Biochemist: The target is a PqqD family protein from Tistrella: MPITPETTVTRNDDLMIAEIDGEVVLMHVDKGNYYGLDQIGSDIWERMAGPVSVADLHAALVADYEGDAEEIRADLMELLERMAEHDLVRVAA

The starting design is a 64-residue minibinder: RRFLMTAPERVLNLTLEDADGETYPATVIVGPDAIWVSAPDLPPDKGDTALELYRQIKAILRAQ

Predicted structure:
């Protein structure tokens, strides 16, 4: 399902969450799948503690990181699509 | 701070081993901001084992 700037992202709350070396690890313990985030991915995950729109996430990252805003958006979108594909987040318009 | 550019994805097919000698095939996809691990033979009640196997994967990637 395509994600747009208006999409609201919510963590899947059925996950086990751990931290290794300051980085977040998300686990579907019932399925044998897990997803390790690097420092930037972990920061993004922490910003999703409550429901948040893609546009708001993007604006926050642009404010806090140096880089081209469109490249930040593309990287954010790819990560969120991967998370949704692996049932780490729920998405709604 | 810098928002890093994406790197190409890599796919690794590993056989992980727990402390009891049990082995688990794992597919690891290394992306720009994350890694994804599928180890479907890992039983759901082995959460501590899952973290230890994840540490092994991180060590392998760091060595490269």
């Amino acid at each position: 399902m395509p994600i747009t700037p208006e999409t609201t992202v919510t963590r899947n709350d059925d996950l086990m969450i751990a931290e290794i070396d300051g980085e977040v690890v998300l686990m579907h313990v019932d399925k044998g799948n897990y997803y390790g985030l690097d420092q930037i991915g972990s920061d993004i995950w922490e910003r999703m503690a409550g429901p948040v729109s893609v546009a708001d996430l993007h604006a926050a990252l642009v404010a806090d990181y140096e880089g081209d805003a469109e490249e930040i958006r593309a990287d954010l979108m790819e990560l969120l699509e991967r998370m949704a594909e692996h049932d780490l987040v729920r998405v709604a318009a | 701070r810098r928002f890093l550019m994406t790197a190409p994805e890599r796919v690794l097919n590993l056989t992980l081993e727990d402390a009891d000698g049990e082995t688990y095939p794992a597919t690891v996809i290394v992306g720009p901001d994350a890694i994804w691990v599928s180890a479907p033979d890992l039983p759901p009640d082995k959460g501590d084992t899952a973290l230890e196997l994840y540490r092994q994967i991180k060590a392998i990637l760091r060595a490269q």

Where do they meet?

Structural biologist: The binder's third strand pairs with a target strand around Tyr34 and Gly36. Its N-terminal loop reaches the target's helices near Ile40 and Tyr65, while its helix covers target Ile20, Val25 and Met27. Every structure and binding effect we discuss is inferred by computation, not measured.

Biochemist: How does the binder fare with glycine in place of Asp33 and isoleucine in place of Ala39?

Structural biologist: Predicted binding is improved, so this candidate becomes the template, the design on which further edits are made. Glycine removes a negative charge beside target Asp38, isoleucine adds contact with target Tyr34, and both keep their backbone hydrogen bonds. Either edit could account for the gain.

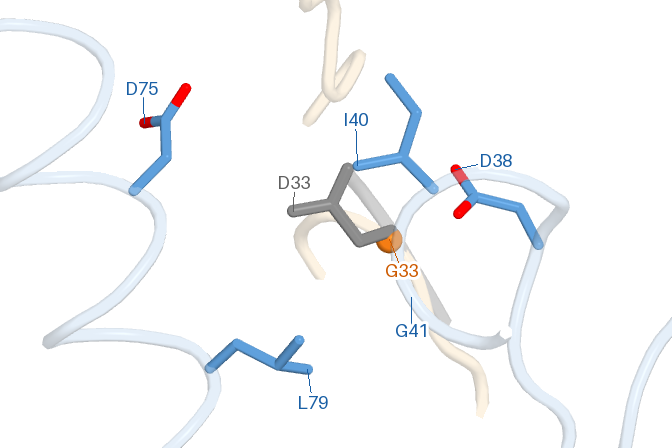
Glycine in place of Asp33 near target Asp38 and Ile40, with the old side chain gray, the new residue orange and target residues blue. Dashes in these pictures mark polar contacts in a single prediction; only those that persist from model to model count as bonds in the text.

Biochemist: What about arginine in place of Lys58, in the helix?

Structural biologist: Predicted binding is essentially unchanged, and the template stands. A salt bridge to target Glu23 gives way to one with target Asp21, plus a hydrogen bond to the target's Ile20 backbone, apparently an even trade.

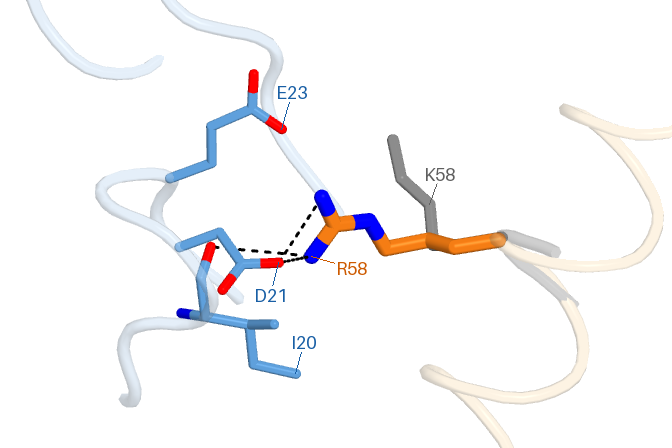
Arginine in place of Lys58, with target Ile20, Asp21 and Glu23.

Biochemist: And arginine in place of Phe3, with isoleucine in place of Met5?

Structural biologist: That scores below the template. Phe3 nestles among target Ile40, Ile44, Leu61, Tyr65, Ile72 and Asp75, whereas arginine only grazes Ile40. Isoleucine also loses methionine's contact with target Ile40. A charge probably suits this largely hydrophobic pocket badly, though either edit may contribute.

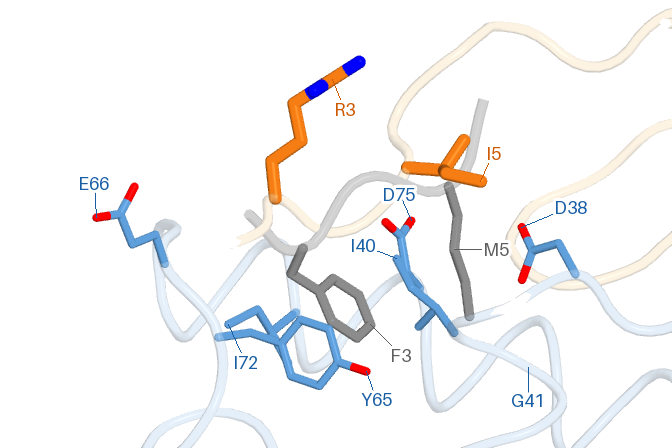
Arginine in place of Phe3 and isoleucine in place of Met5, with target Ile40, Tyr65 and Asp75.

Biochemist: What does methionine in place of Tyr54 do?

Structural biologist: It gives a far better predicted binder and the new template. This helix position keeps target Val25 but exchanges target Ile20 and Gly36 for Tyr34 and Tyr35. Meanwhile, binder Trp36 gains target Leu79, Arg82 and Met83. The slimmer, flexible side chain may let the surfaces settle together.

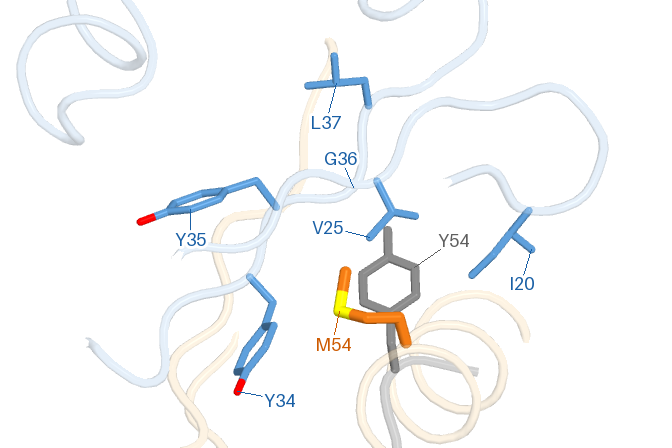
Methionine in place of Tyr54, with target Val25, Tyr34 and Tyr35.

Biochemist: In the loops, what of serine in place of Pro32 and tryptophan in place of Ile39?

Structural biologist: Predicted binding is greatly reduced. Proline rests against target Glu78, which serine hardly reaches. Tryptophan retains isoleucine's partners, but binder Ala34 loses target Leu37 and binder Trp36 loses target Leu79. A looser loop or the added bulk might displace the strand.

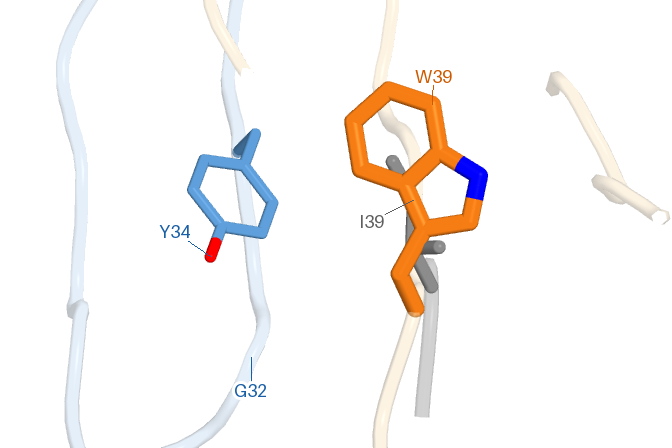
Tryptophan in place of Ile39, with target Gly32 and Tyr34.

Biochemist: How about isoleucine in place of Phe3, alone?

Structural biologist: It scores far below the template. Isoleucine merely brushes target Ile40 and Tyr65, and the backbone hydrogen bond to target Glu66 disappears. Being hydrophobic seems insufficient here without the reach and flat shape of a ring.

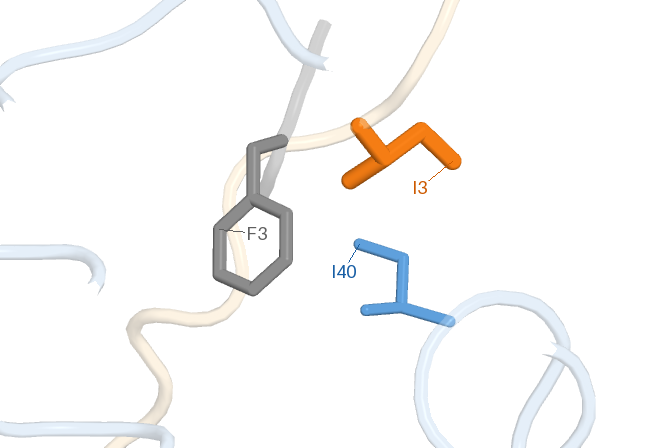
Isoleucine in place of Phe3 near target Ile40, with the old binder laid onto the new pose.

Biochemist: Take histidine in place of Val37 and valine in place of Pro44.

Structural biologist: This candidate is a much poorer predicted binder. Histidine, in the pairing strand, still contacts target Tyr34, but valine weakens the loop's contact with target Val29. Binder Ala34 and Ile35 also lose packing. Either a polar ring in the strand or a reshaped loop could be responsible.

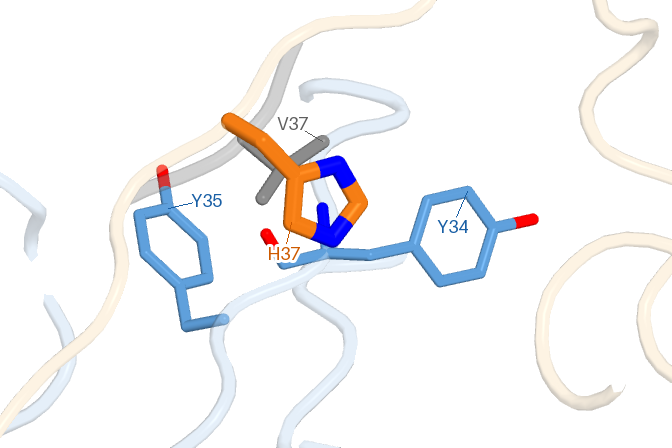
Histidine in place of Val37, with target Tyr34 and Tyr35.

Biochemist: What happens with arginine in place of Pro32 and isoleucine in place of Ala50?

Structural biologist: The pair is far inferior by the score. Arginine adds a salt bridge to target Asp75 and isoleucine reaches target Met27, so the local contacts don't explain it. Losses elsewhere might: binder Glu9, Trp36 and Met54 part from target Arg82, Met83 and Tyr34, respectively.

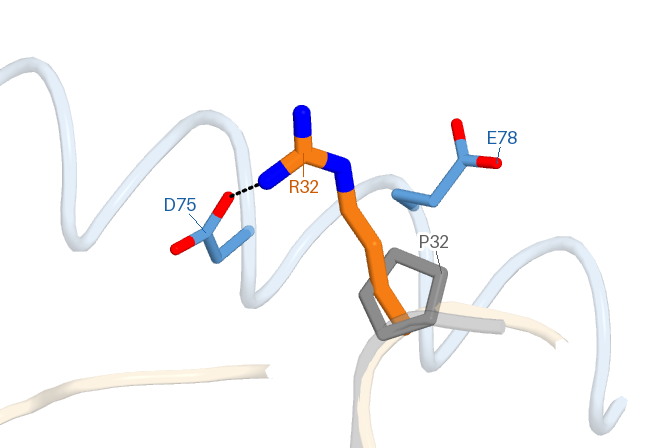
Arginine in place of Pro32, with target Asp75 and Glu78.

Biochemist: And threonine in place of Ser38, in the pairing strand?

Structural biologist: Predicted binding is reduced. Serine only skims target Gly32 and Asn33, while threonine hydrogen-bonds to that asparagine. Threonine generally suits strands, too, so the drop remains unexplained.

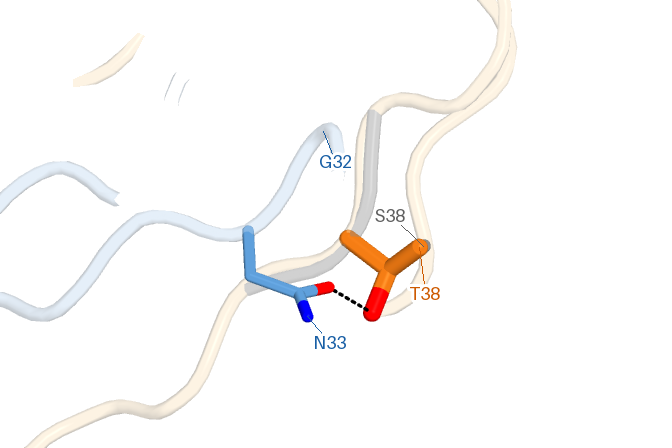
Threonine in place of Ser38, with target Gly32 and Asn33.

Biochemist: How do valine in place of Phe3 and leucine in place of Ile35 compare?

Structural biologist: The candidate is much less likely to bind, by the model. Valine leaves the pocket unfilled, and binder positions 1 and 3 lose their backbone bonds to target Glu66. Leucine keeps its backbone bond to target Gly36 but loses the packing. Valine's behavior echoes isoleucine's, although leucine may share the cost.

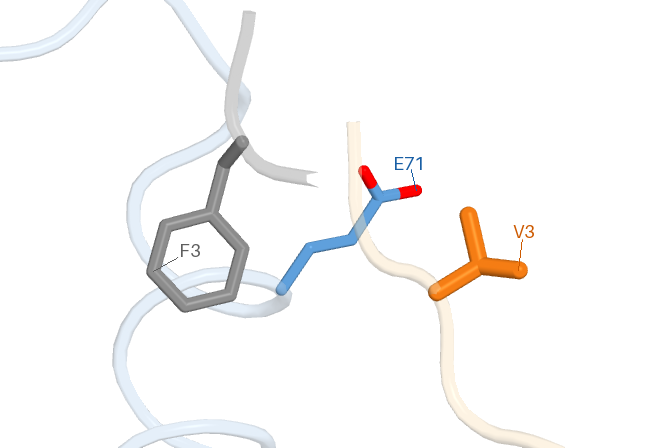
Valine in place of Phe3 near target Glu71, with the old binder laid onto the new pose.

Biochemist: What about tryptophan in place of Ile35 with threonine in place of Ile39?

Structural biologist: They score far below the template. Tryptophan adds contact with target Tyr34 and Tyr35, but threonine loses both the backbone bond to target Gly32 and the packing against target Tyr34. Crowding in the strand, a detached loop, or both could explain it.

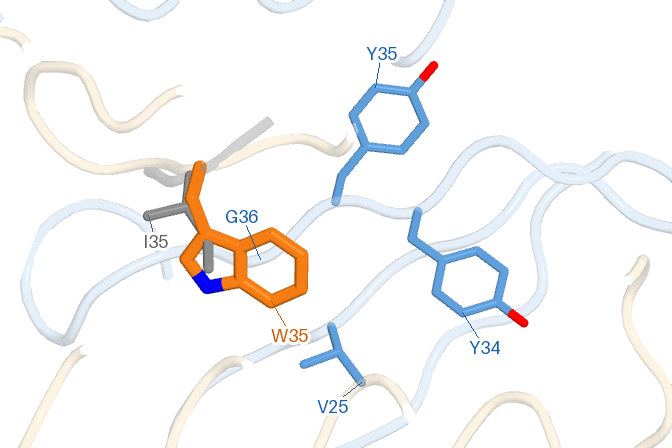
Tryptophan in place of Ile35, with target Tyr34, Tyr35 and Gly36.

Biochemist: And methionine in place of Phe3, with alanine in place of Ile39?

Structural biologist: Predicted binding is sharply reduced. Methionine makes only glancing contact with target Ile40 and Glu66. Alanine holds the backbone bond to target Gly32 but falls short of target Tyr34. Both sites lose hydrophobic packing, and their effects can't be separated.

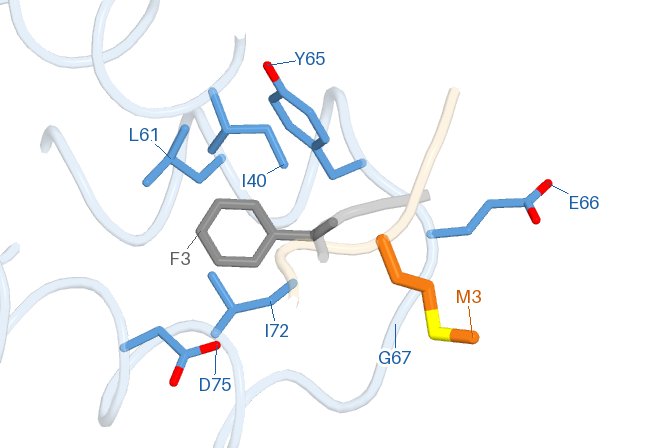
Methionine in place of Phe3, with target Ile40, Leu61, Tyr65 and Ile72.

Biochemist: Consider histidine in place of Arg1 and tyrosine in place of Phe3.

Structural biologist: This scores about level with the template, which stays. Histidine keeps the backbone bond to target Glu66 but gives up target Asp43 and Tyr65. Tyrosine loses target Ile44, Leu61 and Tyr65, yet lies against target Ile40 and Ile72 and hydrogen-bonds to target Asp75. The ring plausibly keeps the loop anchored.

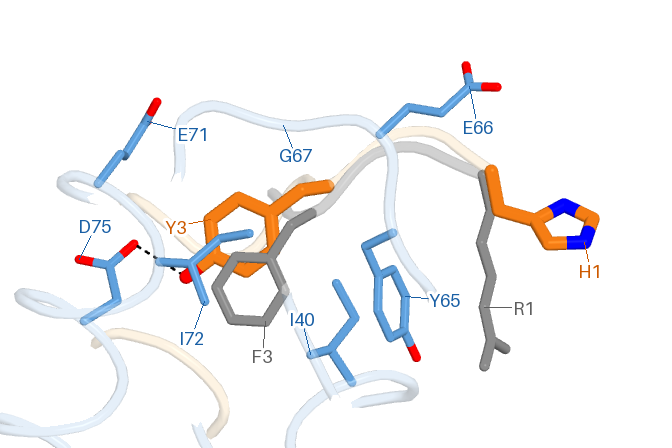
Tyrosine in place of Phe3 and histidine in place of Arg1, with target Tyr65, Glu66 and Asp75.

Biochemist: What of aspartate in place of Ile29 and alanine in place of Gly47?

Structural biologist: That candidate scores above the template and replaces it. In the second strand, isoleucine scarcely meets target Arg82, whereas aspartate forms a salt bridge with it as binder Glu9 loses its own. Alanine adds contact with target Met16 and may steady the binder's helix. Neither edit can take sole credit.

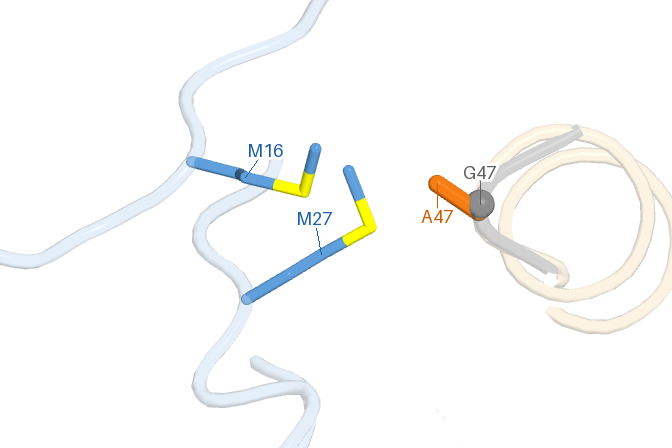
Alanine in place of Gly47, with target Met16 and Met27.

Biochemist: Then tyrosine in place of Leu4 and serine in place of Ala47?

Structural biologist: Predicted binding is about the same, so neither is kept. Both residues at position 4 only graze the target, and serine meets target Met16 as alanine does. The interface seems hardly altered.

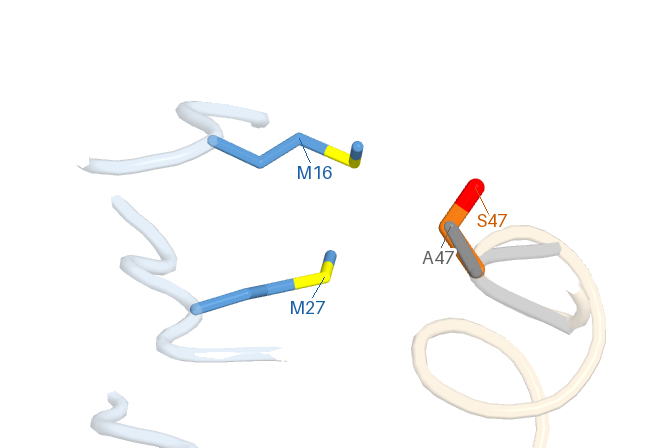
Serine in place of Ala47, with target Met16 and Met27.

Biochemist: How about glutamine in place of Met5 and phenylalanine in place of Leu42?

Structural biologist: It is a far poorer predicted binder. Methionine lies across target Ile40, Asp75 and Leu79, while glutamine retains just a trace of the Asp75 contact. Phenylalanine, like leucine, meets target Tyr34 from its loop. That suggests the lost methionine packing matters, without isolating it.

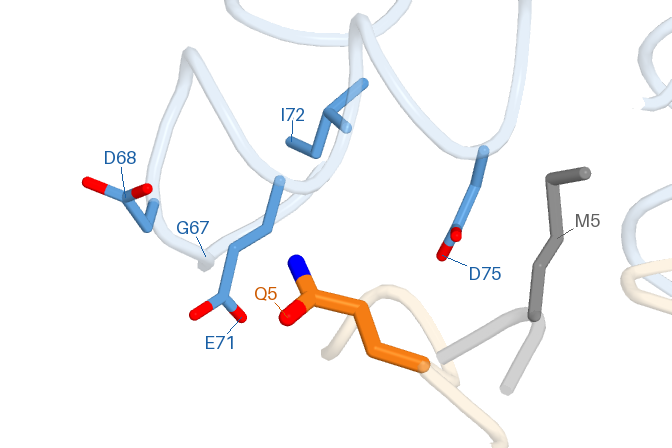
Glutamine in place of Met5 near target Ile72 and Asp75, with the old binder laid onto the new pose.

Biochemist: And asparagine in place of Met5, with tyrosine in place of Ile39?

Structural biologist: By the score, that is greatly inferior. Short, polar asparagine finds no stable partner. Tyrosine still leans on target Tyr34 but loses the backbone bond to target Gly32. Both losses could contribute.

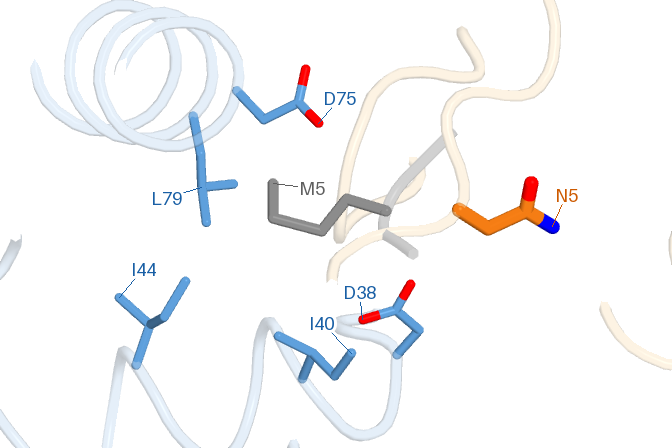
Asparagine in place of Met5, with target Ile40, Asp75 and Leu79.

Biochemist: Which candidate ranks highest overall?

Structural biologist: The current template, a far better predicted binder than the start: RRFLMTAPERVLNLTLEDADGETYPATVDVGPGAIWVSIPDLPPDKADTALELMRQIKAILRAQ

It carries aspartate in place of Ile29, glycine in place of Asp33, isoleucine in place of Ala39, alanine in place of Gly47 and methionine in place of Tyr54.

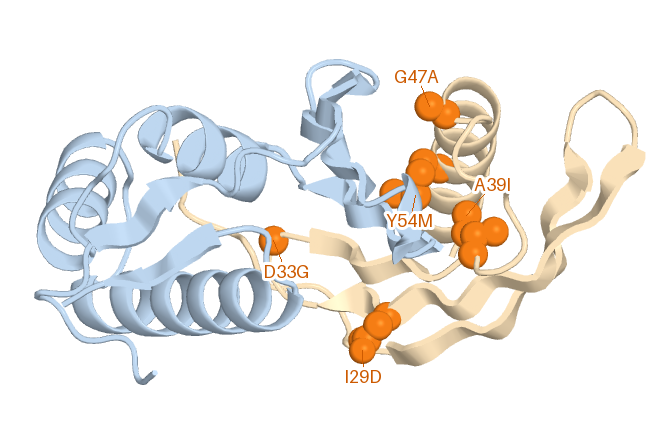
The final complex, with the target pale blue, the binder pale orange and side chains that differ from the start as orange spheres.

Biochemist: So what does this target want from a binder?

Structural biologist: The predictions favor a strand and flanking loops that make backbone bonds to target Gly32, Tyr34, Gly36 and Asp38. On the binder, they favor branched aliphatic side chains at 35, 37 and 39, with Trp36 lying against the target's helix around Met83. Position 3 appears to need an aromatic ring, phenylalanine or perhaps tyrosine, and methionine is strongly preferred to tyrosine at 54.

Less certainly, because the edits come in pairs, they favor binder Met5 and Pro32, glycine at 33 beside target Asp38, an acid at 29 facing target Arg82, and alanine or serine at 47 against target Met16. Lysine and arginine serve about equally at 58.

They disfavor candidates with charged or aliphatic residues at 3, polar amides at 5, aromatic rings at 39 or threonine at 38. An extra salt bridge or hydrogen bond does not by itself promise better predicted binding, so each edit is best judged across the whole interface.